Engineer: The target is Complexin-2, with this sequence: MSNVRFDELELMLMAMFEQPTLKETIQMLTEVQPLVAEDAEMAALVQQTIPKMQQLNEQQFKGLELEWYRPEETEGKNVK

The starting antibody Fv is: VH: QITLKESGPTLVKPTQTLTLTCTFSGFSRSLTLTVDSWIRQPPGKALEWLASIYWWDFKGYNPSLKSRLTVTKDTSKNQVVLTMTNMDPVDTATYYCARRTLGNNEYWGQGTLVTVSS VL: DIQMTQSPSSLSTSVGDRVTITCRASQDIRYYLAWYQQKPGKAPKLLIYDADTLQSGVASRFSGSGSGTDFTFTISSLQPEDVATYFCQQTRRYPRTFGQGTKLEIK

Modelled complex:
Amino acid sequence: MSNVRFDELELMLMAMFEQPTLKETIQMLTEVQPLVAEDAEMAALVQQTIPKMQQLNEQQFKGLELEWYRPEETEGKNVK
Amino acid sequence: QITLKESGPTLVKPTQTLTLTCTFSGFSRSLTLTVDSWIRQPPGKALEWLASIYWWDFKGYNPSLKSRLTVTKDTSKNQVVLTMTNMDPVDTATYYCARRTLGNNEYWGQGTLVTVSS
Amino acid sequence: DIQMTQSPSSLSTSVGDRVTITCRASQDIRYYLAWYQQKPGKAPKLLIYDADTLQSGVASRFSGSGSGTDFTFTISSLQPEDVATYFCQQTRRYPRTFGQGTKLEIK
């Protein structure tokens, strides 16, 4: 049983690429990896985040409540 | 040496617009993954988060102040700018900028006191 | 918004004493809690993040514990340089919110 913790930048990455399920979200980040390969910081962030997500189950993933880590758009409303 | 420095007016009249600039020094030129925030502290009171600007130019605002705040980032100048409209004496506070980077590293400016009075 | 309530609001104790400060969140924030130290005229300094993780370069006499809604900050043996105001901050939801602070003094 894992008690994996994520830092704020990892949570924001996950929130930005969130899909309806954990499995789909991991797949999305895996597909992003080659697209960011030349950005060393982004590549490192993706590379360190995926293995940590693989330690979760779906209930733990939903419990992260990633919607709270998505910034509003410049014209958007704050989350209520 | 890593530093953050807040600059802007220290005295503002009610109804005027405040513009504060945070200038970052000493960070790697390749640094891109940042969350930059503005926080204020009225004299003798708790800190209040105002706004954050994230990598890829995403922004978040304190909902109680959202209509008065704008945060922008100028990567070429290593600056983040806060604009707050319709200032009132209750907005008198020390204003801080802060940066969060990968690995939970956090850096704060020294703060600038802004007094709002006629 | 998530309200953060600290206790006590002030504390006066002796060098070498154990200091305990508590923070309660109005909603479940899991482990997303930070503790800050602020000296007069200075910016806050992050001591502890994620409830119990010591920031790099911070003395080991500082510690944190708790999860959910109830959190504790401890100084195991108070030193003269620890005179400051201490704040908790929740980092689970926006707006990020801070406790009102605990002023710590030495007798």

Where do they meet?

Analyst: The heavy chain (HC) faces helical target residues, including Leu9, Met12, Met16, Glu41, Met42 and Leu45, and reaches Pro71 in a loop. The light chain (LC) meets the target around Arg5, Glu8, Glu65 and Trp68. Numbering is sequential along each chain. All structures and binding effects here come from computation, not measurement.

Engineer: With that design as the baseline, what about LC p.Tyr31Arg together with LC p.Arg93Tyr?

Analyst: LC Tyr31 rests against target Arg5 and hydrogen-bonds to the Phe6 backbone, while LC Arg93 pairs with target Glu65 and touches Trp68. The variant is predicted to be neutral and is not kept. The new residues still touch Arg5 and Trp68, but both polar links go, as does LC Asp50's bond to Arg5, and LC Arg31 brings like charges together. A new contact between LC Tyr94 and target Trp68 may partly compensate.

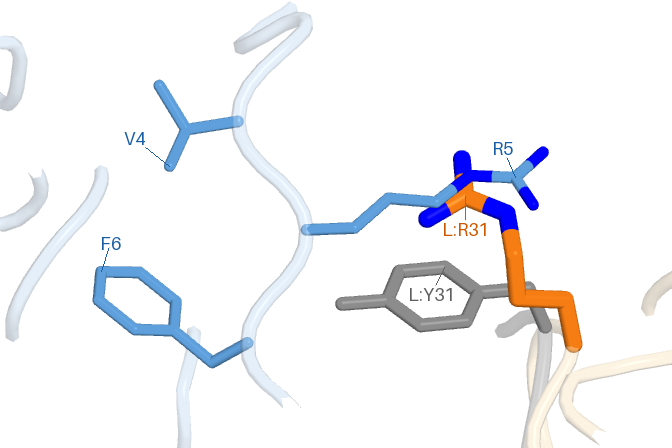
LC p.Tyr31Arg, with the old side chain gray, the new one orange, and target Val4, Arg5 and Phe6 blue. Throughout, dashed lines are the polar contacts of just the one model drawn; the text follows the consensus of the predictions, so the two can differ.

Engineer: And removing a hydroxyl with HC p.Tyr54Phe?

Analyst: The tyrosine lies against target Met12 and Pro71. The replacement is computed to be neutral, so the baseline stays. Phenylalanine keeps both contacts, suggesting that the ring suffices for this packing.

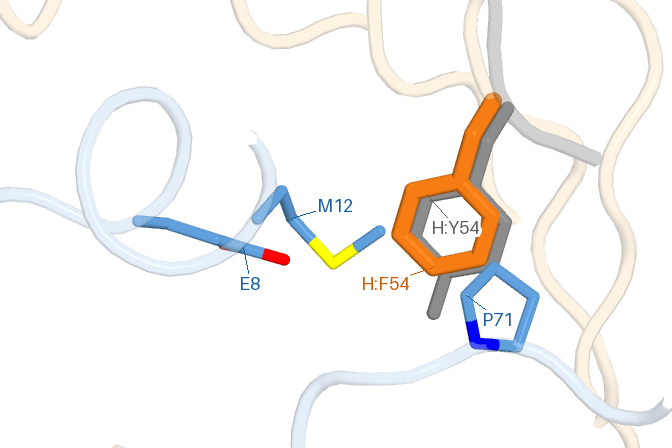
HC p.Tyr54Phe beside target Glu8, Met12 and Pro71.

Engineer: What does HC p.Leu33Val do in CDR-H1?

Analyst: Leucine contacts target Glu41, Met42 and Leu45, and its backbone hydrogen-bonds to Glu41. This variant is a far better predicted binder and becomes the baseline. Valine keeps that bond and nestles against target Leu9, Glu41 and Met42. HC Thr32, Trp55 and Leu102 gain packing against target Asp39, Leu45 and Glu41, respectively, although Thr32 loses a hydrogen bond to Glu41. The shorter side chain probably lets the surrounding loops settle closer.

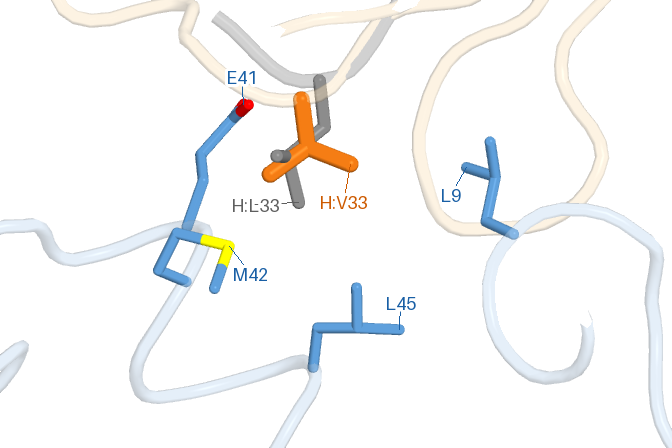
HC p.Leu33Val among target Leu9, Glu41, Met42 and Leu45.

Engineer: What about HC p.Val33Lys at the same position?

Analyst: Valine sits against target Leu9, Glu41 and Met42. Lysine is predicted to be strongly deleterious, so valine stays. The variant cannot be placed reliably on the target, but a long, charged side chain plausibly fits this largely hydrophobic spot poorly, even with Glu41 nearby.

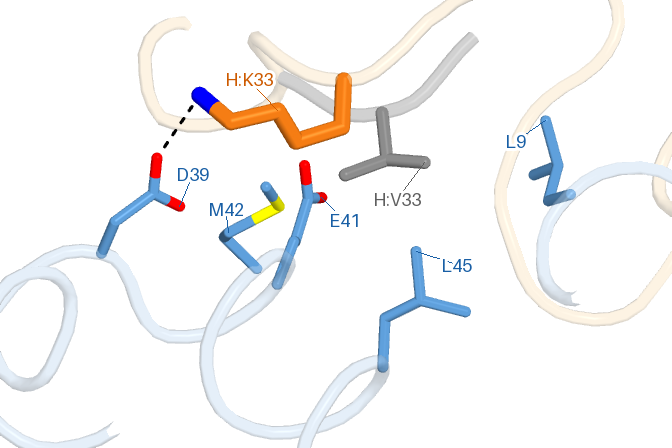
HC p.Val33Lys with target Leu9, Asp39, Glu41, Met42 and Leu45.

Engineer: How does LC p.Arg96His fare in CDR-L3?

Analyst: Arginine forms a salt bridge with target Glu8. The replacement is computed to be unfavorable and is dropped. Histidine only grazes Glu8, and LC Tyr94 loses its hydrogen bond to that residue too. Shorter and mostly uncharged, histidine is probably a poor partner for this carboxylate.

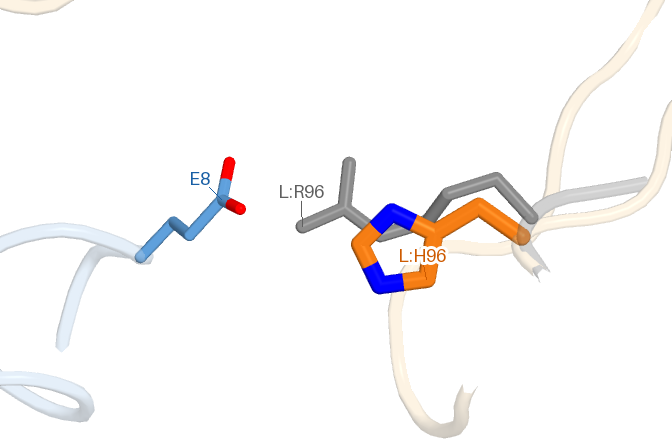
LC p.Arg96His beside target Glu8.

Engineer: And LC p.Arg92Tyr in the same loop?

Analyst: This arginine pairs with target Glu65, hydrogen-bonds to the Gly63 and Leu64 backbones, and bonds to Tyr69 through its own backbone. The variant is a poorer predicted binder, so arginine remains. Only the Tyr69 bond survives, suggesting that tyrosine cannot stand in for arginine's charge and multiple hydrogen-bond donors.

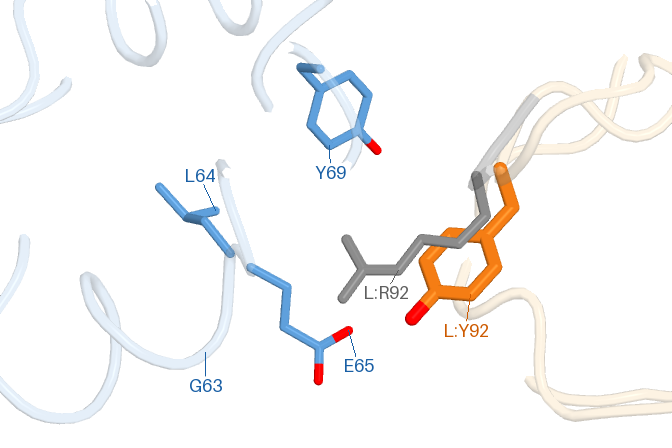
LC p.Arg92Tyr with target Gly63, Leu64, Glu65 and Tyr69.

Engineer: What happens with LC p.Thr53Gln in CDR-L2?

Analyst: Threonine hardly reaches target Arg5. The replacement is predicted to be neutral, leaving the baseline unchanged. Glutamine's contact is just as marginal, so its extra length apparently adds little.

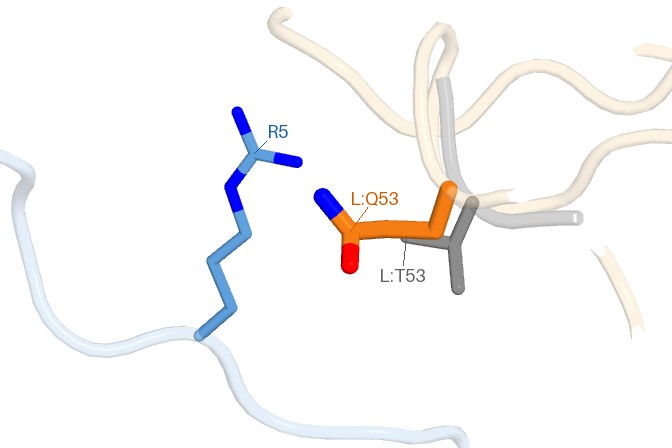
LC p.Thr53Gln near target Arg5.

Engineer: And HC p.Asp57Thr in CDR-H2?

Analyst: Aspartate only brushes target Thr74. Threonine is computed to be unfavorable and is not kept. It makes no consistent target contact, and losing so faint a touch does not explain the result.

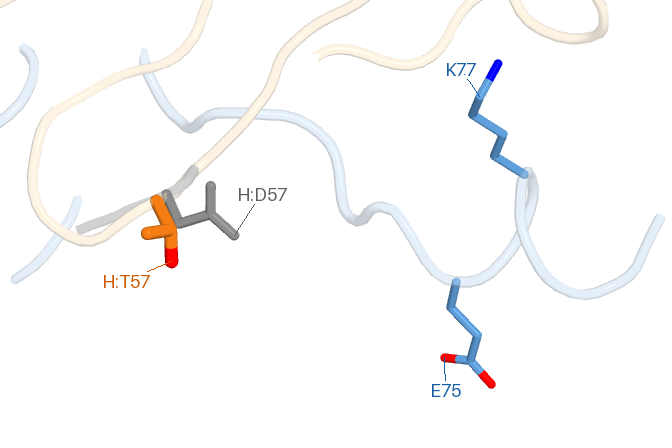
HC p.Asp57Thr with target Glu75 and Lys77.

Engineer: What about lengthening an acid with LC p.Asp50Glu?

Analyst: This CDR-L2 aspartate hydrogen-bonds through its backbone to target Arg5. The predicted effect is neutral, and the baseline stands. Glutamate keeps that bond, presumably because it needs no particular side chain, while LC Tyr32 adds one to the target's Phe6 backbone.

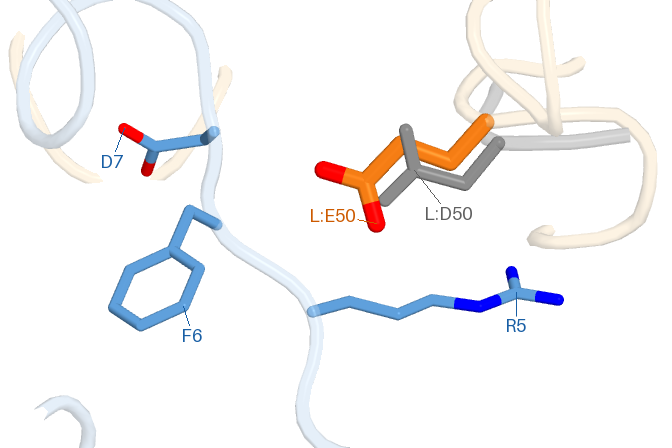
LC p.Asp50Glu beside target Arg5, Phe6 and Asp7.

Engineer: And reversing a charge with HC p.Asp57Lys?

Analyst: Again, aspartate has only its faint contact with target Thr74. This variant is a far poorer predicted binder and is discarded. Lysine skims target Thr74 and Glu75, and HC Leu31 gains contact with target Glu41, none of which explains the drop. Since removing the charge hurts and reversing it hurts more, electrostatics may matter, perhaps involving target Lys77.

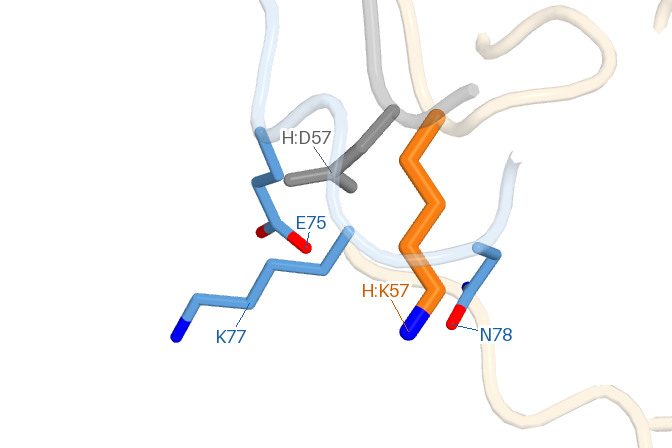
HC p.Asp57Lys with target Glu75, Lys77 and Asn78.

Engineer: How about HC p.Leu31Thr combined with HC p.Trp56Asn?

Analyst: HC Leu31 in CDR-H1 scarcely meets target Glu41, whereas HC Trp56 in CDR-H2 spans target Met16, Phe17, Met42 and Val79. The pair is predicted to be beneficial, and both join the baseline. Threonine stays peripheral, and asparagine lies against target Met12 and Met16. HC Phe58 loses target Met16, and LC Arg92 loses its bonds to target Gly63 and Tyr69. Those losses do not explain a gain. Reduced bulk may ease the fit, but neither replacement can be credited alone.

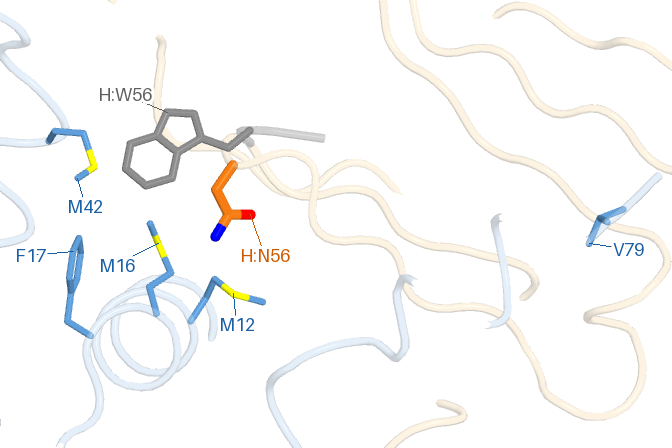
HC p.Trp56Asn among target Met12, Met16, Phe17, Met42 and Val79.

Engineer: What does HC p.Ser30Arg do?

Analyst: This CDR-H1 serine just grazes target Glu41. The replacement is computed to be neutral and is not carried forward. Arginine also only grazes Glu41, so the opposite charges apparently form no useful pair.

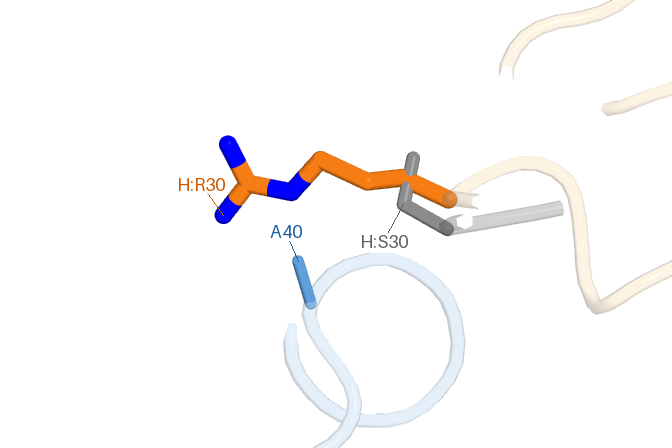
HC p.Ser30Arg near target Ala40.

Engineer: And HC p.Gly60Phe in CDR-H2?

Analyst: Glycine makes minimal contact with target Pro71 and Glu72. Phenylalanine is computed to be favorable and enters the baseline. Its ring touches target Met12, Tyr69, Arg70 and Pro71, while HC Tyr54 gains contact with Tyr69 and loses a hydrogen bond to target Glu8. The ring probably fills space between the target's helix and loop that glycine leaves empty.

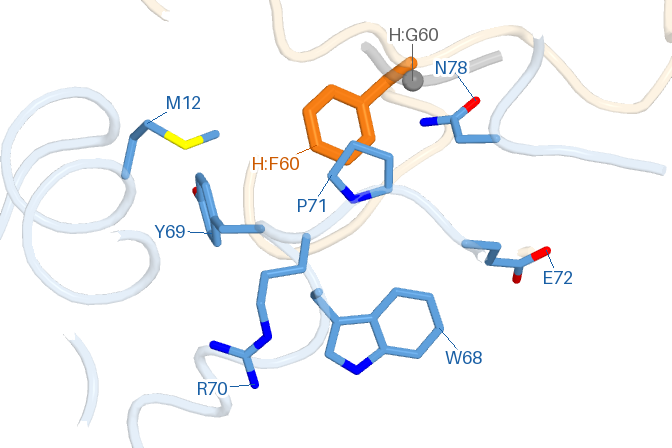
HC p.Gly60Phe among target Met12, Tyr69, Arg70 and Pro71.

Engineer: What about HC p.Asn56Ala with HC p.Phe58Asn?

Analyst: HC Asn56 touches target Met12 and Met16, and HC Phe58 touches target Met12, Arg70 and Pro71. Together the replacements are predicted to be neutral, so the baseline holds. Alanine keeps Met16, and the new asparagine keeps Met12. HC Trp55 gains target Leu13, while HC Leu102 loses target Leu9. Possibly HC Phe60 covers Arg70 and Pro71 well enough to cushion the loss of its neighboring ring.

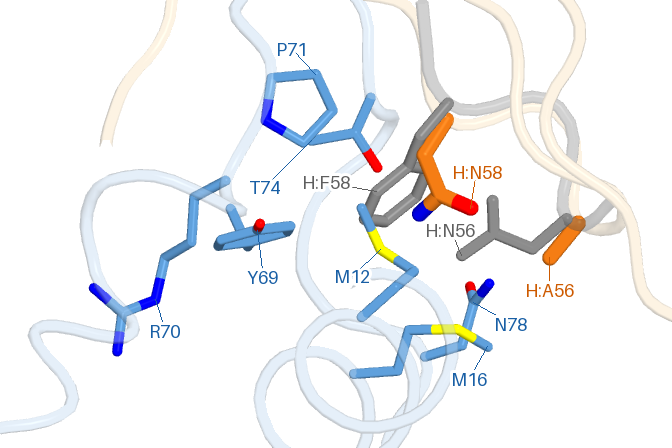
HC p.Asn56Ala and HC p.Phe58Asn with target Met12, Met16, Arg70 and Pro71.

Engineer: How does LC p.Tyr31Asp fare in CDR-L1?

Analyst: Tyrosine leans on target Arg5 and bonds to the Phe6 backbone. The variant is neither a better nor a poorer predicted binder, and tyrosine stays. Aspartate forms a salt bridge with Arg5, and LC Arg30 and Thr53 gain hydrogen bonds to the target. However, the Phe6 bond goes, LC Tyr32 loses target Leu11, and LC Asp50 trades its Arg5 bond for packing. Gains and losses may cancel.

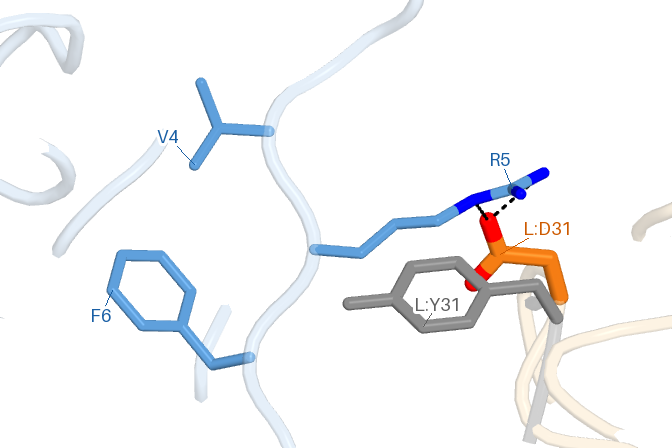
LC p.Tyr31Asp beside target Val4, Arg5 and Phe6.

Engineer: And LC p.Asp50Tyr?

Analyst: Aspartate contributes its backbone bond to target Arg5. The replacement is predicted to be neutral and is not adopted. Tyrosine retains the bond, lies against target Arg5 and Asp7, and hydrogen-bonds to the Asp7 backbone. As with glutamate, the side chain seems to matter little, despite the added contacts.

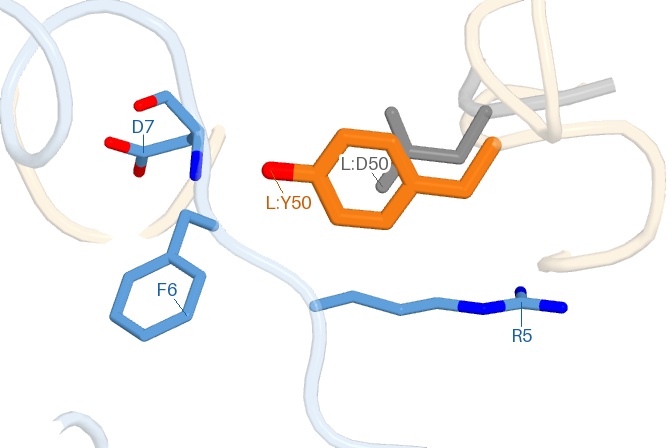
LC p.Asp50Tyr beside target Arg5, Phe6 and Asp7.

Engineer: Which design ranks best overall?

Analyst: The one carrying HC p.Leu31Thr, p.Leu33Val, p.Trp56Asn and p.Gly60Phe, with LC unchanged. It is a far better predicted binder than the start, with a confidently modelled interface. Its sequence is: VH: QITLKESGPTLVKPTQTLTLTCTFSGFSRSTTVTVDSWIRQPPGKALEWLASIYWNDFKFYNPSLKSRLTVTKDTSKNQVVLTMTNMDPVDTATYYCARRTLGNNEYWGQGTLVTVSS VL: DIQMTQSPSSLSTSVGDRVTITCRASQDIRYYLAWYQQKPGKAPKLLIYDADTLQSGVASRFSGSGSGTDFTFTISSLQPEDVATYFCQQTRRYPRTFGQGTKLEIK

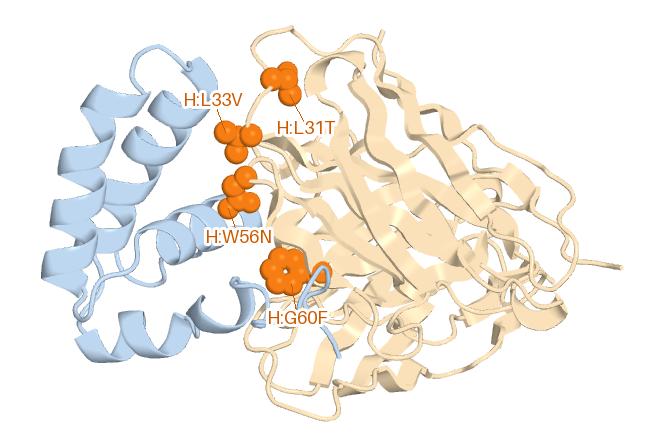
The final complex, with the target pale blue, the binder pale orange, and side chains differing from the start as orange spheres.

Engineer: So what does this target want from a binder?

Analyst: The predictions favor well-fitted hydrophobic packing flanked by charge pairs. At HC 33, compact valine suits the target's Leu9, Met42 and Leu45 patch far better than leucine or lysine. At HC 60, an aromatic ring links target Met12 to Tyr69, Arg70 and Pro71, while HC Tyr54, Trp55 and Leu102 extend the packing. The smaller HC Thr31 and Asn56 are favored as a pair.

The predictions also favor arginines at LC 92 and 96, facing target Glu65 and Glu8, and aspartate at HC 57 despite its sparse contacts. They argue against giving up those charges, and especially against lysine at HC 33 or 57. Around target Arg5, the replacements at LC 31, 50 and 53 are tolerated, but extra contacts there bring no predicted gain in binding.